# Shaping a Minibinder Against a B30.2/SPRY Domain

The surface covered in this study consists mostly of β-strands, drawn from both ends of the target chain and from two stretches in between. Such a surface offers a partner backbone groups for hydrogen bonding, along with a mixture of nonpolar, polar and charged side chains. It belongs to a B30.2/SPRY domain-containing protein from the fish group Percomorphaceae, and the sequence used may represent a single domain.

Target sequence: MKEKMEYMVSYTPLILNPNTAHPGLILYEGLTTMRVGDRQQLPDNPERFDHLYFALSSKGFDSGKHSWDVEVGDNRGWSLGVLAESDQRKGNIRSGLWGLGYSQGQYYAGSSADPEAALSVDKKYKRIRLNLDWAKGNLSFSDADTGKHIHTFTNTCSEKVFPFFATVIKYPIKLLPAKFSLSVKQNI

The starting minibinder has 66 residues: MDEIEKLVKAIKKYLRSKGEKVNSFYIIVNVPSYYPEEEDKVFREIIDNEDSLEEVLRRVFEKIQQ

Backbone model:
């Protein structure tokens, strides 16, 4: 192995869809960052949330395995997960949601079908990794820094789902880039 | 400039820094797995013609997102 080059590549697996965002959410930094701000005068288009402080990713999934990392930092009021394509965007009713939330110092996991339950977690996570296996119907959450498991939903995904992102406070949450390595080697 | 264009530029700069024409080279792309039970994805491509480098990289990028 005489000559080689190694290069780290960053890319953005997901961006926020601004047409879905509740008007009280400010999206910025190339649609990768969101926070609560002053309510904007935005169209009341059908795909936009009008009550819940949610935004969806532009990409949805109906097959395959997908991962995305979210920096929640010191945000004290957030939720992350997936939402079924057919779920209502208006009002407070959710029928196809699976999510991990953090509020008042406590982590909660819940879905539309099951009551929200407090999780026994003994540390605060700054970066959350979500892993979706659509075919198996598994959505899992882990610490992006250490890989420590937080929670897994099973029997998810009966239709196309969209990653969702929610916050009720001004501290931002951010969709992080993914990385891979590339090597170049002479073939002589 | 998108990420592929940056990669092509960097690779061409590296190849020229050797002061000689390279007939062929390997591209090895390692994509870390986020699933504990799965191995990293590794793509290996032989480039026999520098002009095909961008097309090959774009194909690998598409496979990474599948």
């Amino acid at each position: 192995m005489k000559e080689k080059m190694e290069y780290m590549v960053s890319y953005t697996p997901l961006i926020l869809n601004p047409n879905t965002a509740h008007p009280g959410l400010i999206l910025y930094e190339g649609l990768t960052t969101m926070r609560v701000g002053d309510r904007q005068q935005l169209p009341d288009n059908p795909e936009r949330f009008d009550h819940l402080y949610f935004a969806l990713s532009s990409k949805g999934f109906d097959s395959g395995k997908h991962s995305w990392d979210v920096e929640v930092g010191d945000n004290r009021g957030w939720s992350l997960g997936v939402l079924a394509e057919s779920d209502q965007r208006k009002g407070n009713i959710r029928s196809g949601l699976w999510g991990l939330g953090y509020s008042q110092g406590q982590y909660y996991a819940g879905s539309s079908a099951d009551p929200e339950a407090a999780l026994s977690v003994d540390k605060k996570y700054k970066r959350i990794r979500l892993n979706l296996d659509w075919a198996k119907g598994n959505l899992s959450f882990s610490d992006a820094d250490t890989g420590k498991h937080i929670h897994t939903f099973t029997n998810t995904c009966s239709e196309k789902v969209f990653p969702f992102f929610a916050t009720v406070i001004k501290y931002p949450i951010k969709l992080l880039p993914a990385k891979f390595s590339l090597s170049v080697k002479q073939n002589i | 400039m998108d990420e592929i264009e940056k990669l092509v530029k960097a690779i061409k700069k590296y190849l020229r820094s050797k002061g000689e024409k390279v007939n062929s080279f390997y591209i090895i792309v390692n994509v870390p797995s986020y699933y504990p039970e799965e191995e990293d994805k590794v793509f290996r491509e032989i480039i026999d013609n520098e002009d095909s480098l961008e097309e090959v990289l774009r194909r690998v990028f598409e496979k990474i997102q599948q």

All structures and effects on binding described here come from computational prediction, and none has been measured at the bench. Each mutant is made from, and compared with, the best design so far, called the incumbent. The first incumbent is the starting design, which cannot be placed on the target with confidence.

## The first helix, the strand and the loop beyond it

The mutant I11M, V31A is predicted to weaken binding. It puts a flexible methionine in the binder's first helix and trims a valine in its strand. Neither this mutant nor its parent has a reliable position on the target, so contacts cannot explain the difference. The starting design stays.

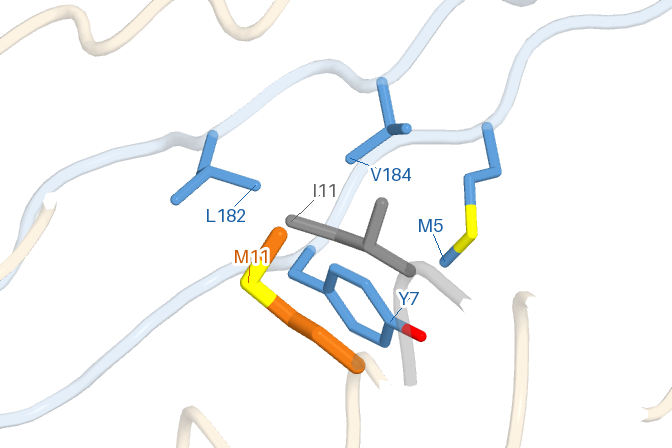
The I11M mutation near target Met5, Tyr7, Leu182 and Val184, with the old side chain in gray, the new one in orange and target residues in blue. In every panel, a dashed line is a polar contact in that particular model; some don't hold up in repeat predictions, and the text doesn't count them.

Y35F is predicted to strengthen binding greatly. Removing one hydroxyl from the loop after the strand gives the binder a well-defined placement, with its Phe35 against target Lys65, His66, Asn131 and Leu132. A plausible reading is that this patch suits an aromatic ring but poorly accommodates a polar group at its tip. The mutant becomes the incumbent.

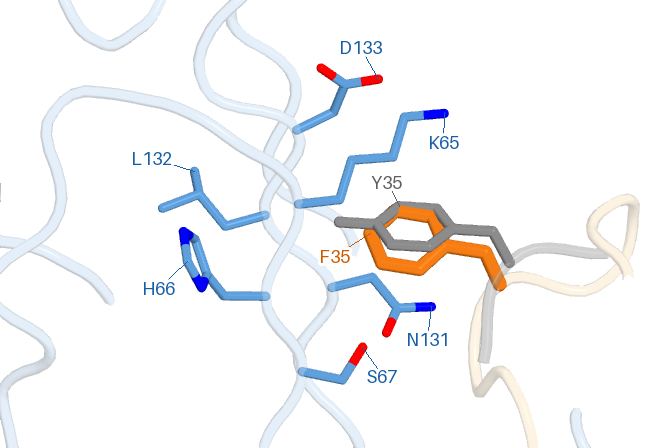
The Y35F mutation beside target Lys65, His66, Asn131 and Leu132.

Together, P32Y and E38Y are expected to hurt badly. In the incumbent's loop, Pro32 grazes target Lys179 and Phe180, while Glu38 lies against target Lys65 and forms a salt bridge with it. The mutant can no longer be placed reliably. Losing the charge pair or the proline's restraint on the backbone could be responsible, as could the added bulk, and neither mutation is kept.

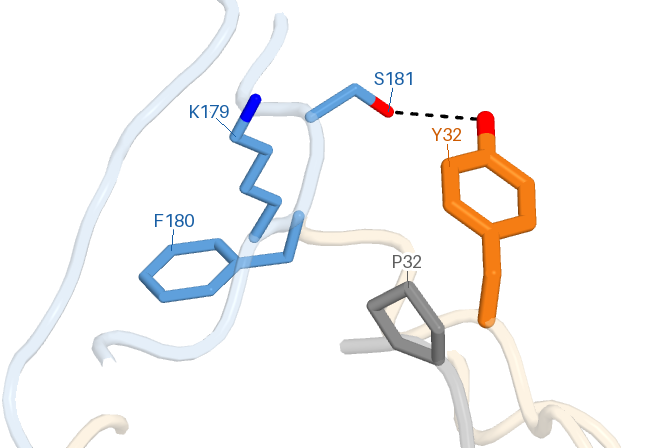
The P32Y mutation with target Lys179, Phe180 and Ser181.

P32M with E38R is also predicted to weaken binding sharply, and the binder's position again becomes uncertain. Arginine brings a positive charge to a site that faced target Lys65, so repulsion is a reasonable suspicion. However, both double mutants remove binder Pro32 and Glu38 at once, and the loss cannot be assigned to either. The incumbent retains both.

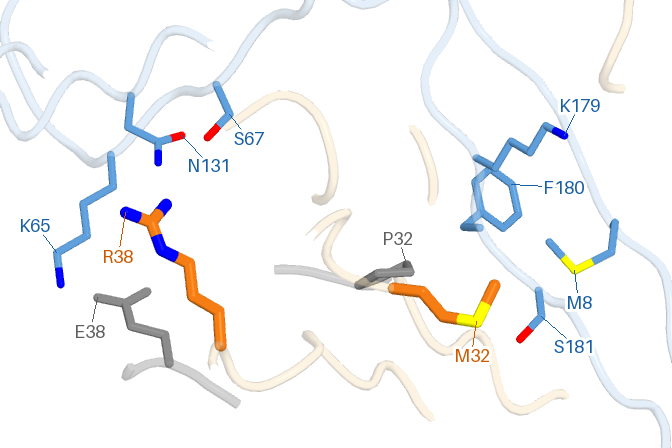
The P32M, E38R mutant laid onto the earlier design's pose, near target Lys65, Lys179 and Phe180.

In the binder's strand, I28T is expected to hurt. Binder Ile28 makes a main-chain hydrogen bond with target Ser183 and rests its side chain on target Lys185. Threonine preserves the hydrogen bond but loses the lysine contact. The hydrocarbon stem of lysine is a useful packing surface, and covering it may matter in this version of the binder. Isoleucine stays.

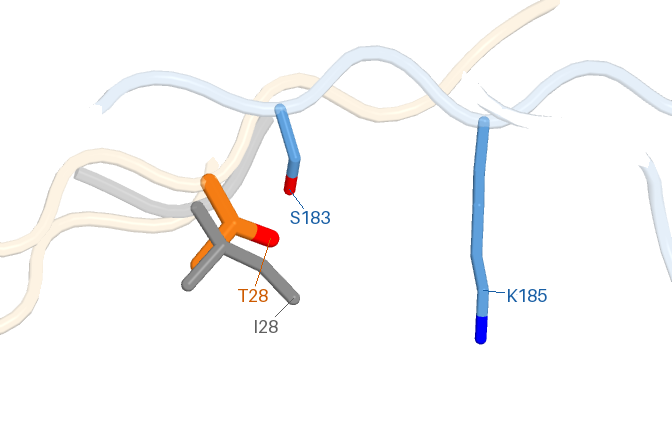
The I28T mutation opposite target Ser183 and Lys185.

The combination of L7A and F25Y is predicted to strengthen binding. In the first helix, binder Leu7 touches target Tyr7 and Val9, whereas alanine reaches only the tyrosine. In the strand, binder Phe25 meets only target Val184, whereas tyrosine also lies along Lys185 and Gln186. Elsewhere, binder Glu20 gains a hydrogen bond to target Gln186, and binder Leu57 comes against target Leu182. These gains suggest that the binder settles more closely along the target's C-terminal strand, although neither mutation can be credited alone. Both pass into the new incumbent.

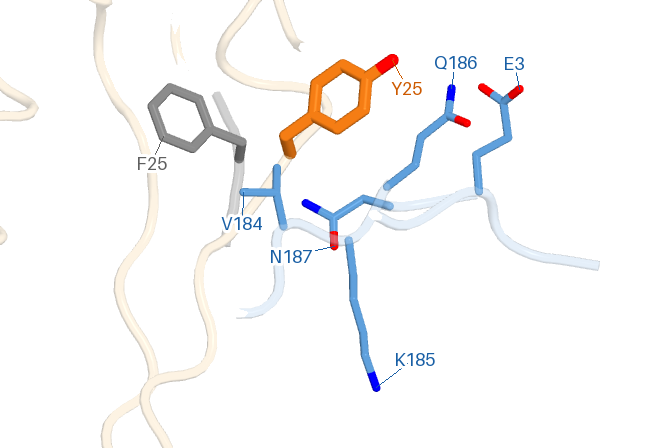
The F25Y mutation alongside target Val184, Lys185 and Gln186.

On its own, I11M is predicted to weaken binding. Binder Ile11 sits against target Met5 and Val184, and methionine extends that reach to Tyr7 and Leu182. The surroundings change as well: binder Leu15, Val22 and Ser24 gain contacts with target Val184, Gln186 and Asn187, respectively. Meanwhile, binder Tyr14 leaves target Val184, binder Tyr25 leaves target Lys185, and the hydrogen bond from binder Glu20 to target Gln186 disappears. The longer side chain may disturb neighbors that already fit well, so new contacts need not mean a better interface. The mutation is dropped.

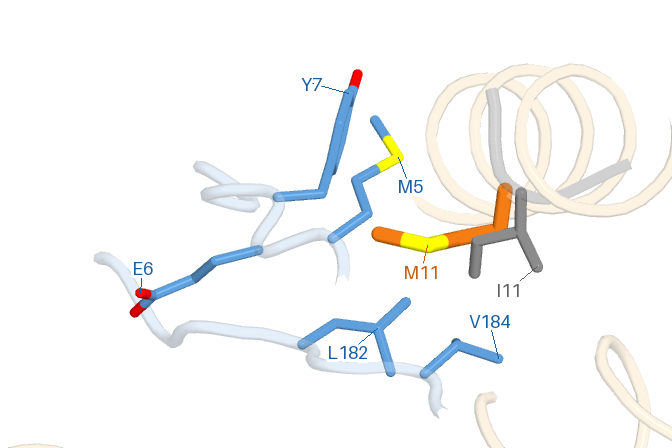
The I11M mutation among target Met5, Tyr7, Leu182 and Val184.

Back in the loop, Y34N is expected to help. Binder Tyr34 lies against target Ser67 and Arg129, with its backbone hydrogen-bonded to target Asn131. Asparagine preserves these interactions and adds hydrogen bonds to both Ser67 and Arg129. Its compact amide can donate and accept hydrogen bonds, which probably suits this polar patch better than a large ring does. Y34N joins the incumbent.

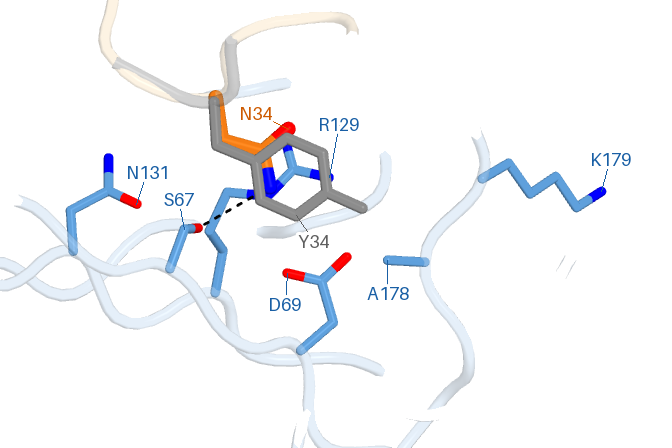
The Y34N mutation with target Ser67, Asp69, Arg129 and Asn131.

## Along the target's terminal strands

Y14F leaves predicted binding about the same. From the first helix, binder Tyr14 hydrogen-bonds to the backbone of target Glu3 and Lys4 while resting against Lys4, Met5 and Val184. Phenylalanine gives up the hydrogen bonds and keeps the packing, which suggests that the ring does most of the work. With no clear gain, the incumbent stands.

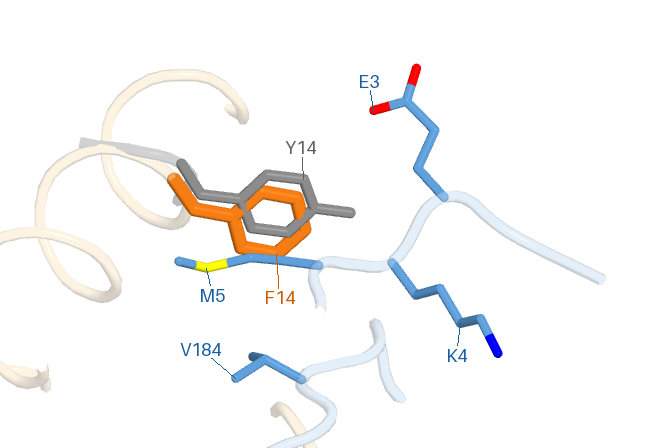
The Y14F mutation beside target Glu3, Lys4, Met5 and Val184.

One helical turn farther along, K18Q is expected neither to help nor to hurt. Binder Lys18 lies against target Glu3 in a salt bridge, whereas glutamine only brushes target Gln186. Charge pairs near a protein's surface often contribute little because water competes for both partners, and that may be the case here. Lysine is retained.

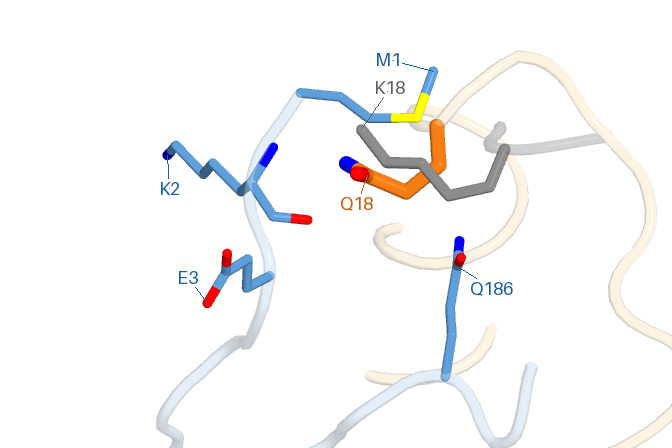
The K18Q mutation near target Met1, Lys2, Glu3 and Gln186.

Made in the present incumbent, I28T has little predicted effect. As before, the main-chain bond to target Ser183 survives and the contact with target Lys185 is lost, so the local contacts do not explain why the earlier penalty has gone. Perhaps the mutations adopted since then make the interface less dependent on this side chain. Binder Ile28 stays, and the comparison shows that an outcome can depend on the sequence in which a mutation is made.

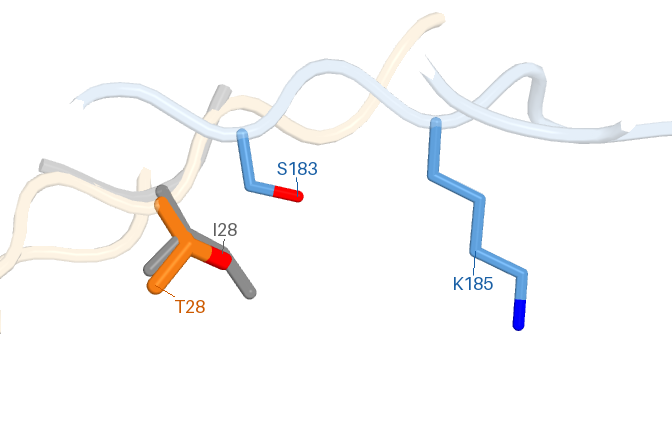
The I28T mutation next to target Ser183 and Lys185.

## The loop and the second helix

N34D is predicted to weaken binding. Aspartate keeps the packing against target Ser67 and Arg129 and the backbone bond to target Asn131, but exchanges asparagine's hydrogen bonds to the first two for a salt bridge with Arg129. Although similar in shape to an amide, a carboxylate cannot donate hydrogen bonds and costs more to remove from water. Nearby target Asp69 might also repel it. These costs could outweigh the new charge pair, and binder Asn34 is kept.

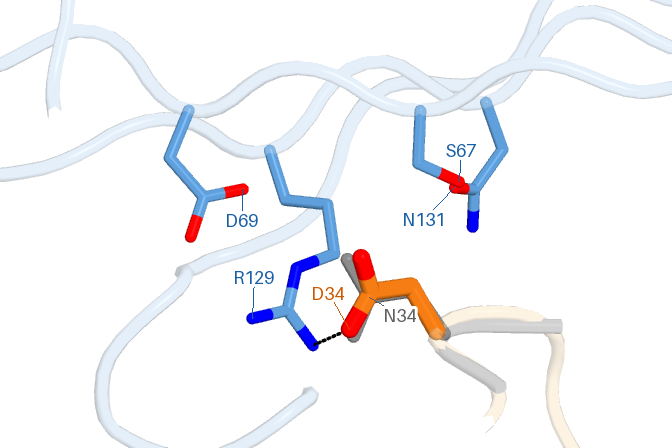
The N34D mutation facing target Ser67, Asp69, Arg129 and Asn131.

Near the end of the second helix, Q65P is expected to hurt severely. Binder Gln65 makes only glancing contact with target Tyr11 and Lys59. Proline still skims Tyr11, and the backbone of binder Gln66 gains a hydrogen bond to target His66. Such small changes do not account for so large an effect. Proline lacks the backbone NH that a helix uses for hydrogen bonding, so it may distort this end of the binder. The mutant is set aside.

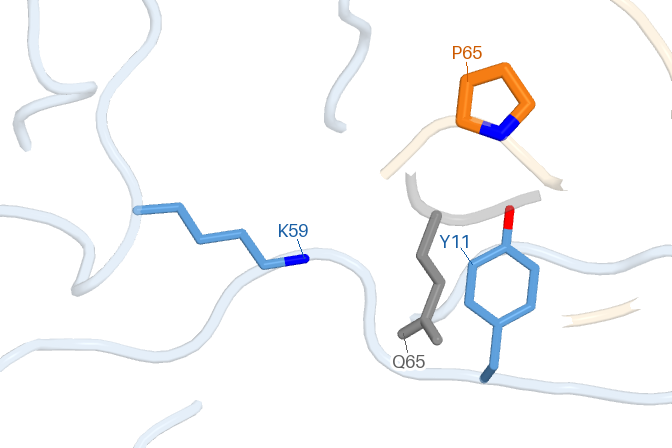
The Q65P mutation with target Tyr11 and Lys59.

## Packing surfaces of the strand, helix and loop

With I28L, predicted binding is essentially unchanged. Leucine reproduces both the main-chain bond to target Ser183 and the side-chain contact with target Lys185. This strand position appears indifferent to where the side chain branches, and the incumbent keeps isoleucine.

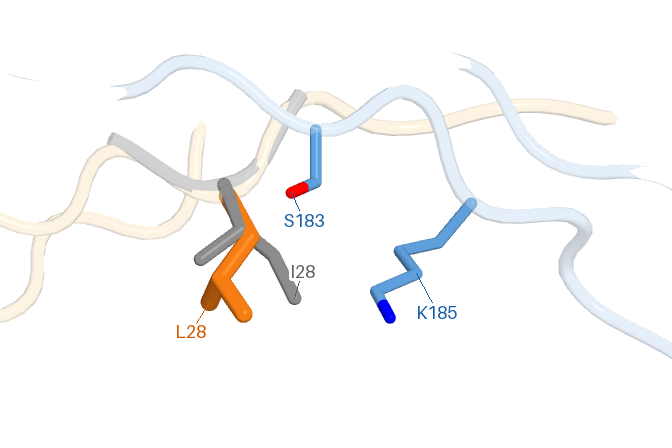
The I28L mutation opposite target Ser183 and Lys185.

Y14W is likewise expected to make little difference. Tryptophan loses tyrosine's hydrogen bonds to the target backbone, maintains the packing against target Lys4, Met5 and Val184, and spreads onto Glu3. Taken with Y14F, this suggests that the site accepts aromatic rings of different sizes and has no particular need for the hydroxyl. Binder Tyr14 remains.

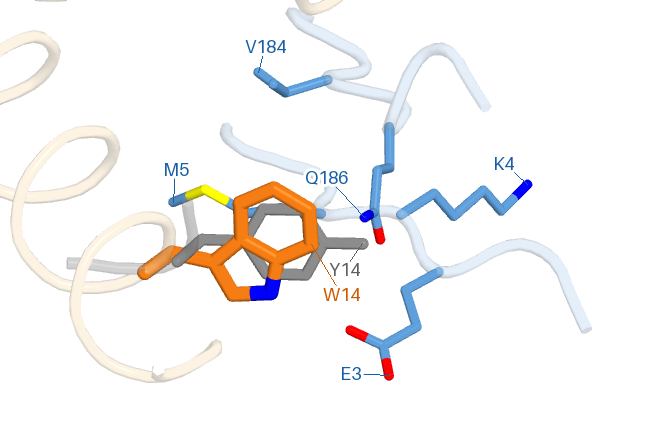
The Y14W mutation beside target Glu3, Lys4, Met5 and Val184.

Combining Y14F and K18Q also leaves predicted binding about level. Binder Phe14 holds its place against target Lys4, Met5 and Val184, while binder Gln18 lightly touches target Met1, Lys2, Glu3 and Gln186. The tyrosine's hydrogen bonds and the lysine's salt bridge are now absent together, making it unlikely that one merely compensated for the other in the single mutants. The incumbent is unchanged.

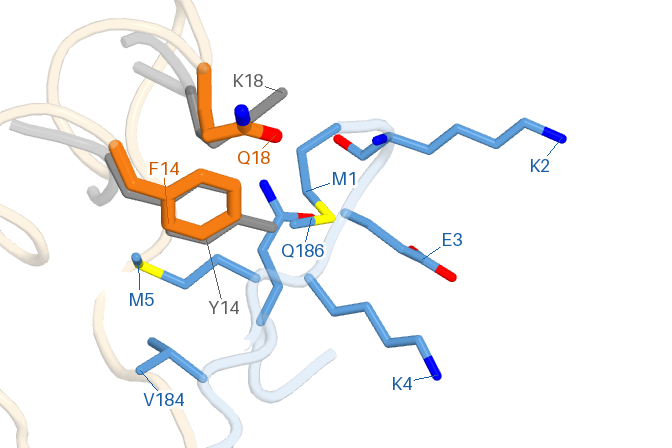
The Y14F and K18Q mutations near target Met1 through Met5, Val184 and Gln186.

In the loop, F35Q is predicted to weaken binding greatly. Binder Phe35 fits against target Lys65, His66, Asn131 and Leu132. Glutamine retains the packing with Lys65 and Asn131, and forms hydrogen bonds to Asn131 and the backbone of His66, but no longer packs against His66 or Leu132. The new bonds apparently cannot replace a broad nonpolar face. Since tyrosine also fares much worse here, the site seems to favor a ring without a polar tip. Phenylalanine is kept.

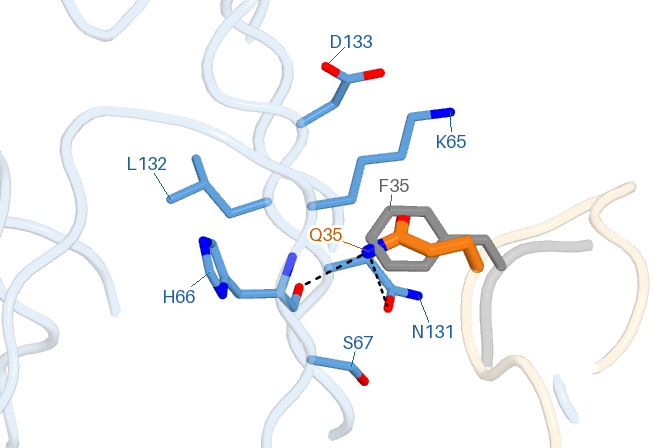
The F35Q mutation among target Lys65, His66, Asn131 and Leu132.

V29A is expected to have no appreciable effect. From the strand, binder Val29 touches target Phe180 and Leu182, while alanine reaches only Phe180. The lost contact may be dispensable because binder Leu57 also covers target Leu182 in the incumbent. The mutation is not adopted.

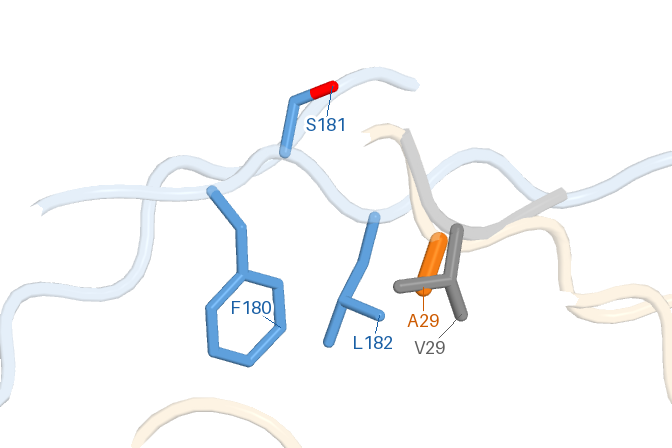
The V29A mutation with target Phe180, Ser181 and Leu182.

## The interface as a whole

The best design overall is the incumbent carrying L7A, F25Y, Y34N and Y35F. It is predicted to bind far more strongly than the starting design, through a confidently modelled interface.

Final sequence: MDEIEKAVKAIKKYLRSKGEKVNSYYIIVNVPSNFPEEEDKVFREIIDNEDSLEEVLRRVFEKIQQ

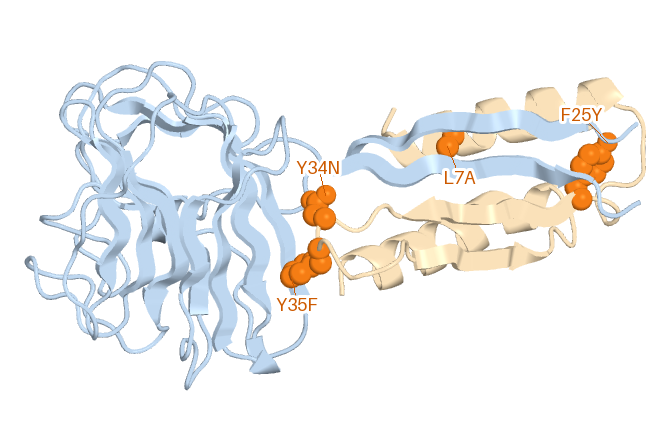
The whole final complex, with the target in pale blue, the binder in pale orange and the side chains that differ from the start as orange spheres.

The predictions favor a binder that pairs with the target's C-terminal strand. Binder Ser24, Tyr26, Ile28 and Asn30 make main-chain hydrogen bonds with target Asn187, Lys185, Ser183 and Ser181, respectively. Nonpolar side chains support this pairing: binder Ile11 and Tyr14 cover target Met5 and Val184, while binder Leu57, Phe61 and Ile64, untested by mutation, together cover target Leu182, Phe180 and Tyr11. Within the binder, isoleucine is favored over methionine at position 11, and Ala7 and Tyr25 are favored as a pair. Position 14 accepts any of the three aromatic residues tried, and positions 18 and 29 tolerate glutamine and alanine, respectively. Position 28 accepts isoleucine or leucine, with threonine less dependable.

The clearest predicted preferences lie in the binder's loop, which calls for a nonpolar aromatic ring at position 35 and a small neutral amide at position 34, facing target Ser67 and Arg129. The predictions argue against a polar group at binder position 35, a carboxylate at 34, replacing Pro32 and Glu38 together, and a proline at 65 in the second helix.